# A minibinder against NESP55

The target is Neuroendocrine-specific golgi family protein P55 (NESP55) from Methylobacterium.

Target sequence: MRMFVVTFHKQVSDDTGHERRALQHQVVVPAPSSESAITAGQTLFCEANGLVDWRLRADACDAAEVQEELT

Starting binder sequence: SEEEAAAAARAEVRRIVEEAQSERARRMYRTFLRSLRYFREVFPDASDREIVAFIRLYIALLRRQIREARRRRRQ

A model of the two together, with the target as the first chain:
Amino acid sequence: MRMFVVTFHKQVSDDTGHERRALQHQVVVPAPSSESAITAGQTLFCEANGLVDWRLRADACDAAEVQEELT
Amino acid sequence: SEEEAAAAARAEVRRIVEEAQSERARRMYRTFLRSLRYFREVFPDASDREIVAFIRLYIALLRRQIREARRRRRQ
């Protein structure tokens, strides 16, 4: 069982014009690949927030596989 | 029992969210509920140990995000 953490980021500018990525949200999903995890995470994020498109709340999305511990 | 362990894990998620008293934590809770439902749909034969492991991973993420938000407010 492969588990992924899907992370959504928002690009924000400080008052000096410097840009950074701010973590908006994280979702944990089981998936067979990182690409599938991103798709599933985007769907769940949208459903949980009543959105038609995840880009209404975030600028970027990535997935990272998490190794599960059984104990 | 296995049902009790999974129920306790879900209750812990809710407790953490309620203590945080933030809109971000409430959004994470709504997403958690949908993610758990999705997990059960994809793996209908998942053992309670696997379900607890999934929920515990979510708990770890919740606690980390709450700590990070509090740290940023102090900086």

All structures and binding outcomes described here are computed predictions, not laboratory measurements.

## Helices 2 and 3 against the target's strands

The first mutant carries A53V and L57M in binder helix 3, and its predicted affinity is essentially unchanged. Valine touches the target's E68, as alanine does. Methionine gives up leucine's contact with target V28, keeps V66 and reaches M3 and E68, apparently an even trade. The starting design remains the baseline, against which mutants are compared until one replaces it.

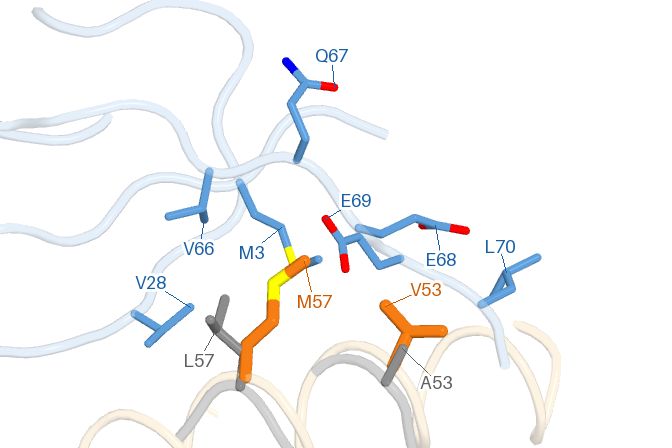
L57M and A53V near target M3, V28, V66 and E68, with old side chains gray, new ones orange and target residues blue. Only one of the repeated predictions is pictured each time, with dashes for its possible hydrogen bonds; the discussion ignores those that don't recur across predictions.

With R27N and T31F in helix 2, computed binding holds steady. Asparagine removes a positive charge near the target's R57 but only grazes its H25. Phenylalanine loses threonine's hydrogen bond to H25 while extending its packing to target F45 and A48. Elsewhere, binder R24 loses a hydrogen bond to the target backbone. Gains and losses may cancel, and neither swap is kept.

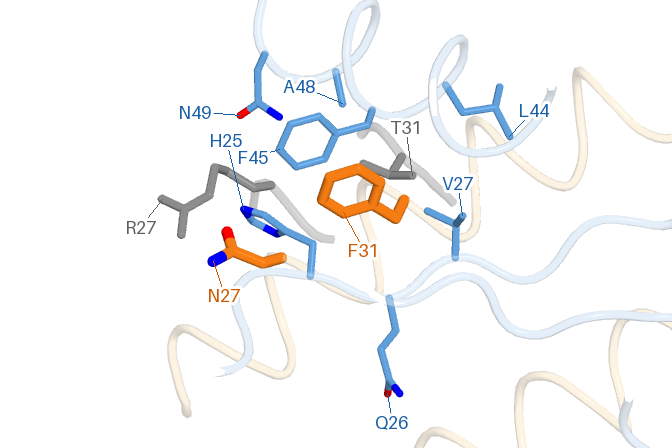
T31F and R27N beside target H25, V27, F45, A48 and N49.

Combining Y38V and F39N in helix 2 with R72W in helix 3 makes predicted affinity fall. In the baseline, Y38 lies against target P30, A40 and L44, F39 covers M1 and P30, and R72 sits near the like-charged R20. The mutant has no reliable docked position. Stripping two rings from a nonpolar patch is a plausible cause, though the three swaps cannot be separated.

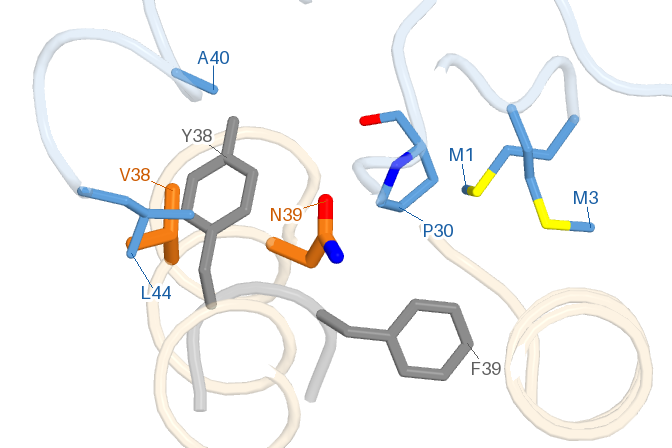
Y38V and F39N with target M1, P30, A40 and L44.

Computed binding goes down with S35D and R72L. The binder's S35, in helix 2, hydrogen-bonds to the backbone of target V28, and aspartate would bring a negative charge to that strand, where it may be costly to bury. Leucine would remove the repulsion from target R20, but the complex is too uncertain to confirm either effect.

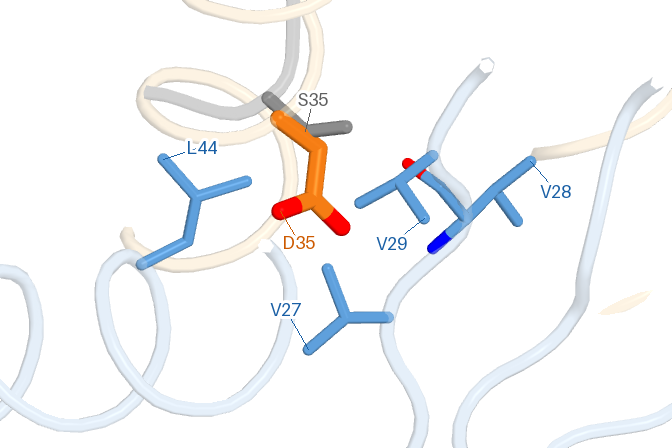
S35D near target V27, V28, V29 and L44, with the mutant laid onto the baseline's pose.

The pairing of F39I with F54K lowers predicted affinity and leaves the binder's placement unresolved. The original F54, in helix 3, rests on target M3 and V28, greasy neighbors that offer lysine no partner for its charge. Isoleucine preserves the nonpolar character of position 39, but its branched shape may fit differently against target M1 and P30.

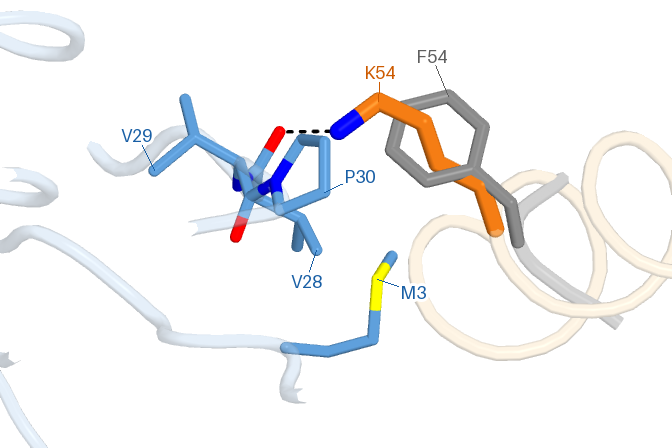
F54K facing target M3, V28, V29 and P30.

A60M alone, in helix 3, has little effect on computed binding. Neither alanine nor methionine touches the target consistently, so the added bulk finds nothing to grip there. Binder Q65 loses its packing against target L23 at no evident cost, and the baseline stands.

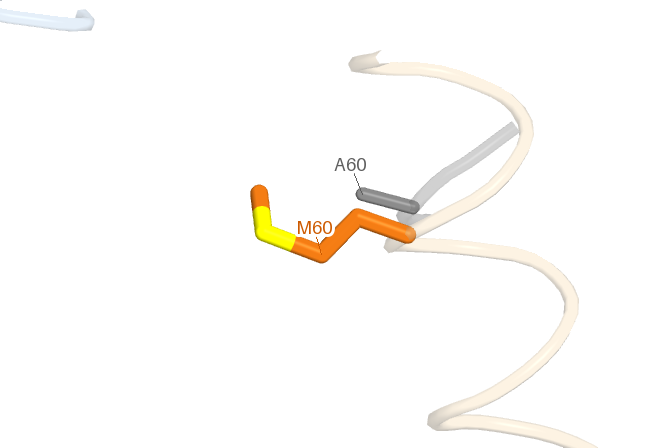
A60M, with no target residue near enough to be drawn.

Predicted affinity falls when T31S is joined by Y58L in helix 3. The binder's T31 hydrogen-bonds to target H25 and packs against H25 and V27, while Y58 lies on V28. Serine keeps a hydroxyl but lacks the methyl group, and leucine lacks the ring. Both could thin the packing along this strand, although no dependable model of the mutant complex emerges.

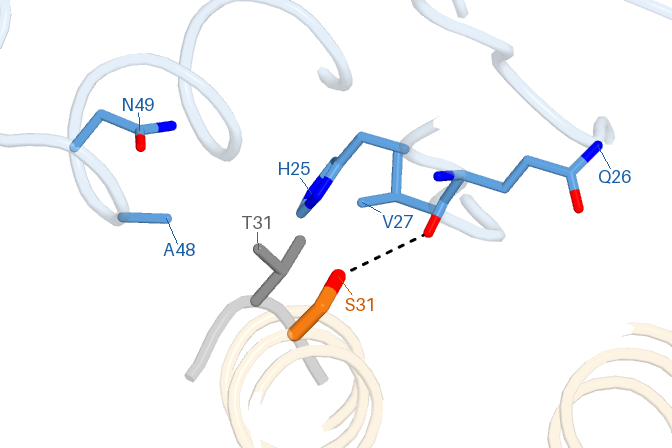
T31S beside target H25, Q26, V27 and A48.

E50A and A53S, both in helix 3, leave computed binding about where it was. Glutamate's contact with target M1 disappears, as does alanine's with E68, and neither replacement finds a steady partner. These peripheral contacts seem to contribute little as they stand. Neither swap is retained.

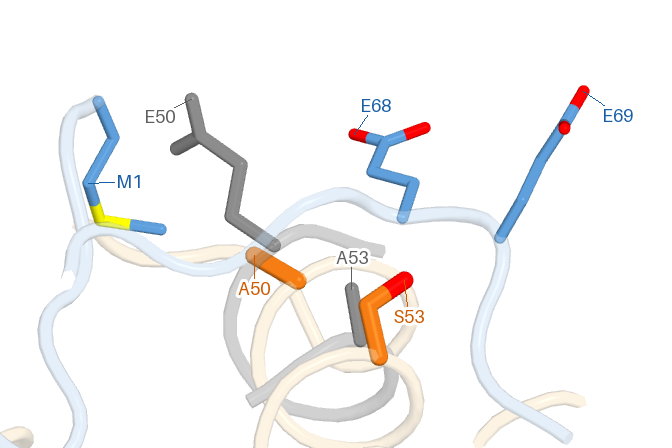
A53S and E50A near target M1, E68 and E69.

## Around the target's helix and chain ends

With A9L in helix 1 and F39L in helix 2, predicted affinity rises. Position 9 stays clear of the target, and L39 covers target M1 and P30 just as phenylalanine does. The differences lie nearby: binder R37 forms a salt bridge with target E47, Y38 reaches V29 and F43 reaches A31, while R72 is no longer close to R20. The binder may be settling differently, through either swap or both. This mutant becomes the baseline.

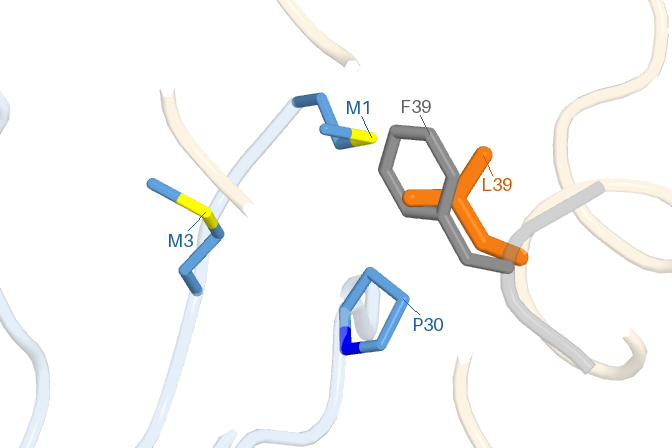
F39L against target M1, M3 and P30.

R30I in helix 2, together with Y58L, sends computed binding down. Arginine donates a hydrogen bond to the backbone of target A48, whereas isoleucine can only pack there, and binder R34 also loses touch with A48. Leucine 58 scarcely reaches target V28, where tyrosine covers both V27 and V28. Both mutants containing Y58L fare worse, which suggests the ring matters, though each has a second swap.

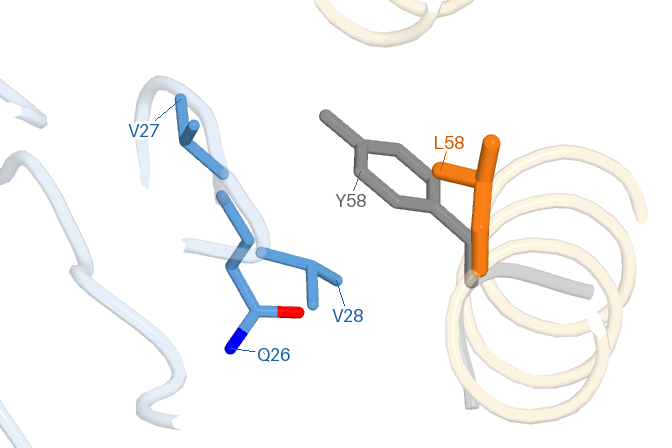
Y58L alongside target Q26, V27 and V28.

Computed binding goes up with R34V in helix 2 and A53F and R64Q in helix 3. Valine keeps arginine's contacts with target E47 and A48 and adds L44. Phenylalanine spreads across target M3, V66, Q67 and E68, where alanine only brushes M3 and E68. Position 64 has no stable contact either way.

Binder R49 also gains a salt bridge to target E68 and L57 reaches V5, while S35 loses its hydrogen bond and the recent contacts with V29 and A31 lapse. Fuller nonpolar packing is a likely explanation, but no single swap can take the credit. All three enter the baseline.

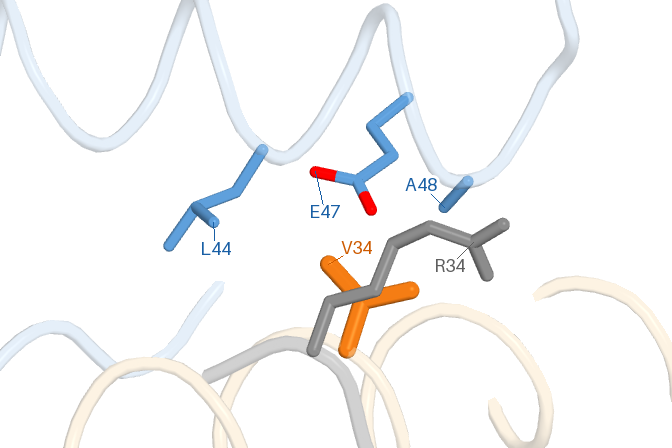
R34V against target L44, E47 and A48.

Predicted affinity falls sharply with F43L and Y58R. The binder's F43, in the loop between helices 2 and 3, covers target M1 and P30, and leucine offers less surface for that job. Arginine would put a charge where Y58 meets the nonpolar target V28. These explanations are tentative, because the mutant adopts no convincing binding arrangement.

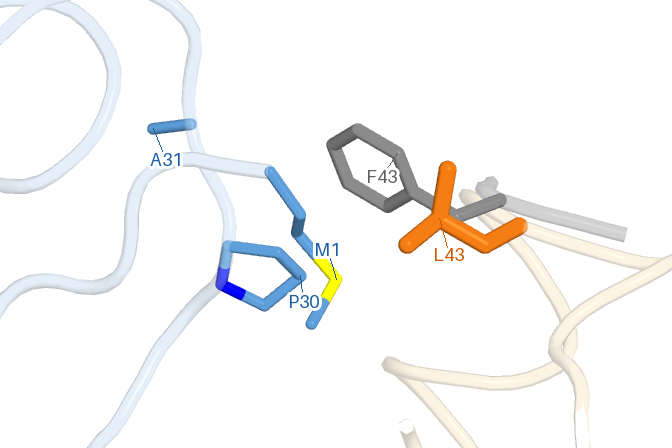
F43L near target M1, P30 and A31.

In the same loop, A46L makes no appreciable difference to computed binding. Leucine, like alanine, only skims target M1. Meanwhile binder V34 loses contact with target L44, and Y38 with P30 and A40, so the outcome seems insensitive to some loosening here. The baseline keeps alanine.

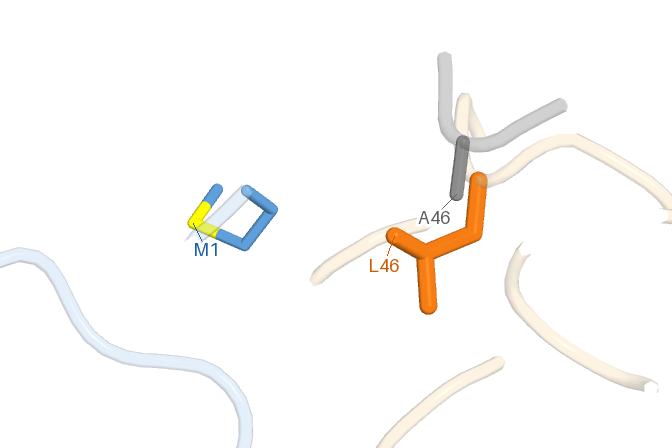
A46L next to target M1.

R24A in helix 2 and R49F in helix 3 leave predicted affinity roughly level. Alanine forfeits arginine's hydrogen bond to the backbone of target Q24, and phenylalanine replaces the salt bridge to E68 with a glancing touch. Binder Y58 gains a hydrogen bond to the backbone of target V28, which may compensate. Neither arginine appears indispensable, but the swaps are not adopted.

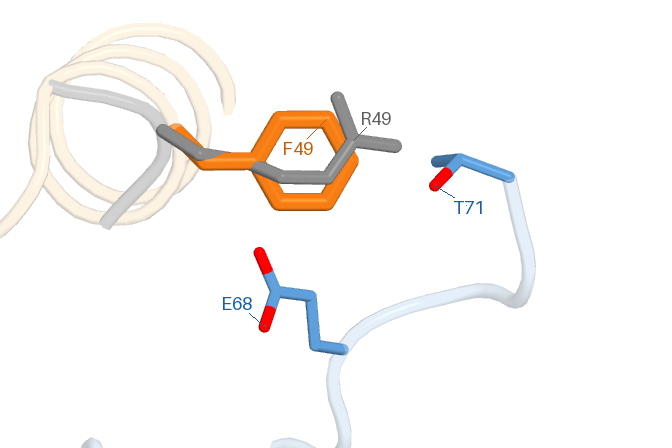
R49F near target E68 and T71.

With V34Q, R49K and F54Y, computed binding goes down steeply. Glutamine makes only faint contact with target L44, E47 and A48, where valine packs well. Lysine loses the E68 salt bridge and just brushes target L70. Tyrosine retains packing on target M3 and V28 and adds a hydrogen bond to the V28 backbone, while binder L57 loses V5.

Since the preceding mutant tolerates losing the salt bridge, suspicion falls more on the polar groups introduced at positions 34 and 54. An extra hydrogen bond does not guarantee a net gain.

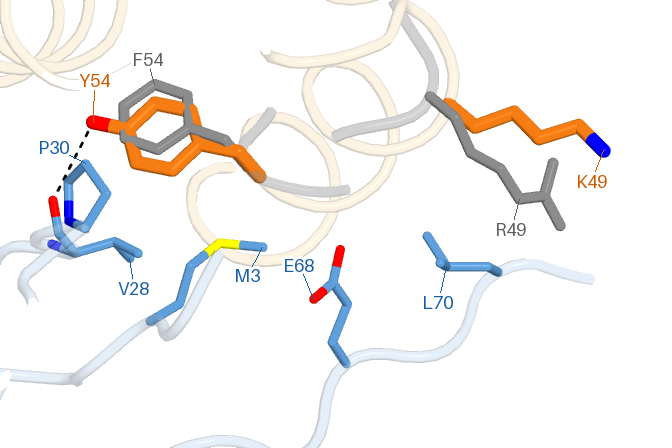
F54Y and R49K with target M3, V28, P30, E68 and L70.

## The binder's scaffold and the flanks of the interface

The single swap V13L, in helix 1, raises predicted affinity markedly. Neither residue makes steady contact with the target. Elsewhere, binder R27 now packs on target H25, E50 hydrogen-bonds to the M1 backbone, and L57 shifts from V5 to M3. These adjustments do not obviously explain so large an effect. Leucine favors helices more than valine does and may steady the binder's fold. V13L joins the baseline.

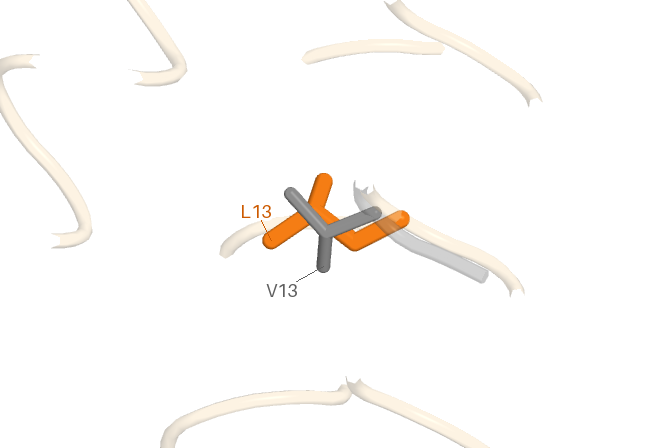
V13L, which has no target residue close enough to show.

A large fall in computed binding follows M28Y in helix 2, combined with V34I and F43P. In the baseline, M28 barely meets target H25 and Q26, V34 fits against L44, E47 and A48, and F43 covers M1 and P30. Isoleucine could crowd valine's site, while proline removes the ring and constrains the loop backbone. With no trustworthy pose for the mutant, the cause remains open.

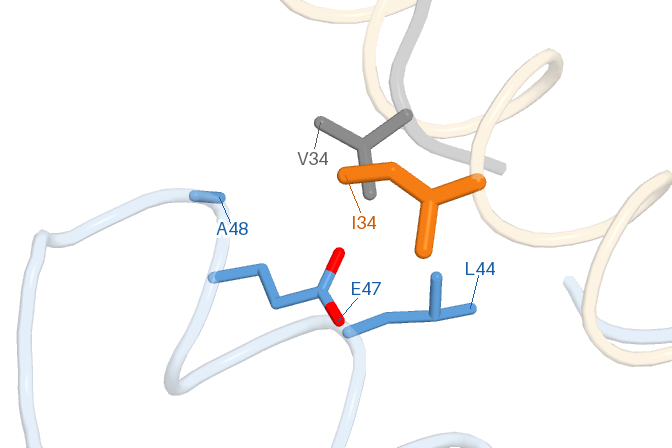
V34I facing target L44, E47 and A48.

Tested alone, E50A leaves predicted affinity much the same. Glutamate's packing and backbone hydrogen bond at target M1 give way to marginal contacts with M1 and M3, and binder L39 also loses M1. As in the earlier pairing with A53S, the glutamate seems optional, though it stays in the baseline.

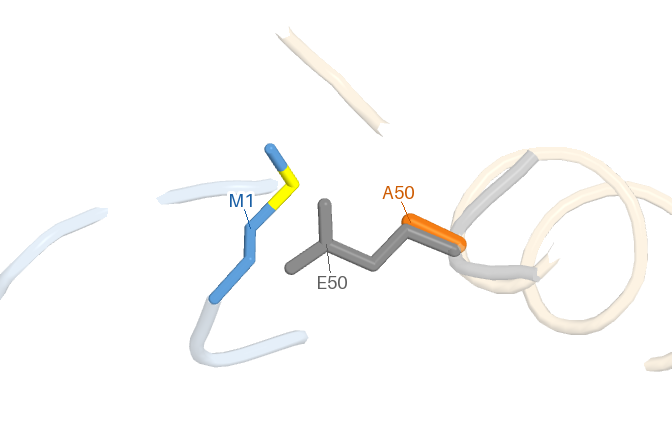
E50A beside target M1.

With R27Q and M28Y, computed binding goes up. Glutamine keeps arginine's packing on target H25 and turns the contact with N49 into a hydrogen bond. Tyrosine packs against target H25 and Q26, which methionine hardly reaches, and hydrogen-bonds to Q26. Both side chains suit this polar surface, though their contributions are not separated. The result also suggests that V34I or F43P accounts for the earlier decline involving M28Y. Both swaps are kept.

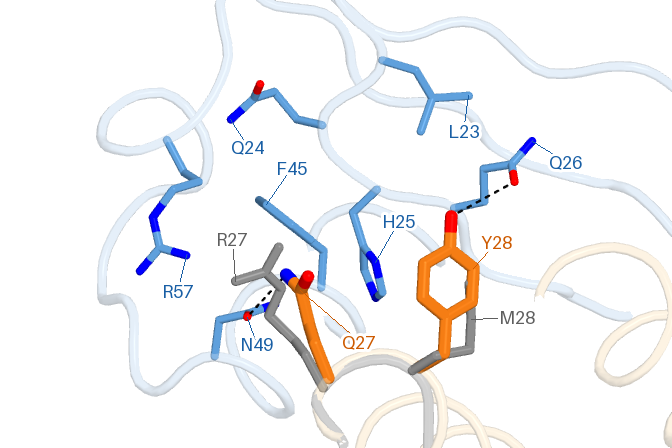
R27Q and M28Y near target H25, Q26, N49 and R57.

## The interface as a whole

This last mutant is the best design overall, with a confidently modelled interface and predicted affinity far above that of the start. It carries A9L, V13L, R27Q, M28Y, R34V, F39L, A53F and R64Q.

Final binder sequence: SEEEAAAALRAELRRIVEEAQSERARQYYRTFLVSLRYLREVFPDASDREIVFFIRLYIALLRQQIREARRRRRQ

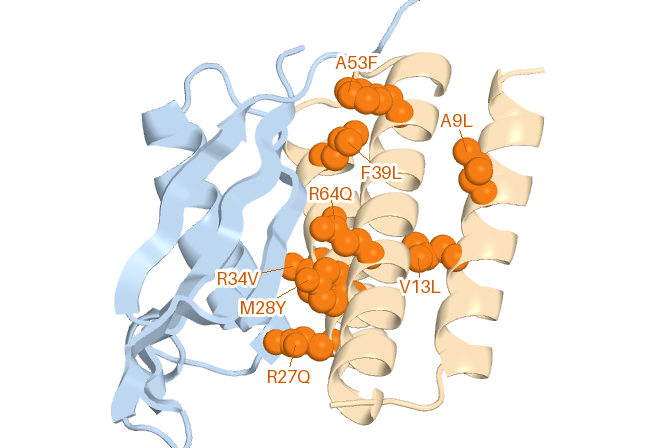
The whole final complex, with the target pale blue, the binder pale orange and side chains that differ from the start as orange spheres.

The predictions favor broad nonpolar coverage of the target's strands and neighboring helix. On the binder, that means compact V34 against target L44 and A48, aromatic Y38 and F43 around P30 with L39 alongside, and F53, F54, L57 and Y58 over the surface formed by M3, V28 and V66. Most of these preferences are inferred from combined swaps.

At the polar edge, the favored arrangement pairs packing with hydrogen bonds: binder Q27 to target N49, Y28 to Q26, T31 to H25 and R30 to the A48 backbone. Binder R37 and R49 meet the target's E47 and E68, although the latter bridge appears dispensable, as do the contacts of R24 and E50. Away from the target, leucine at position 13 has the clearest individual support.

The predictions argue against charge at binder positions 35, 54 and 58, small or polar replacements in the patch at 38 and 39, and loss of the rings at 43 and 58. They also give no reason to enlarge V34 or to add bulk at 46 or 60, where it finds little or no target surface to cover.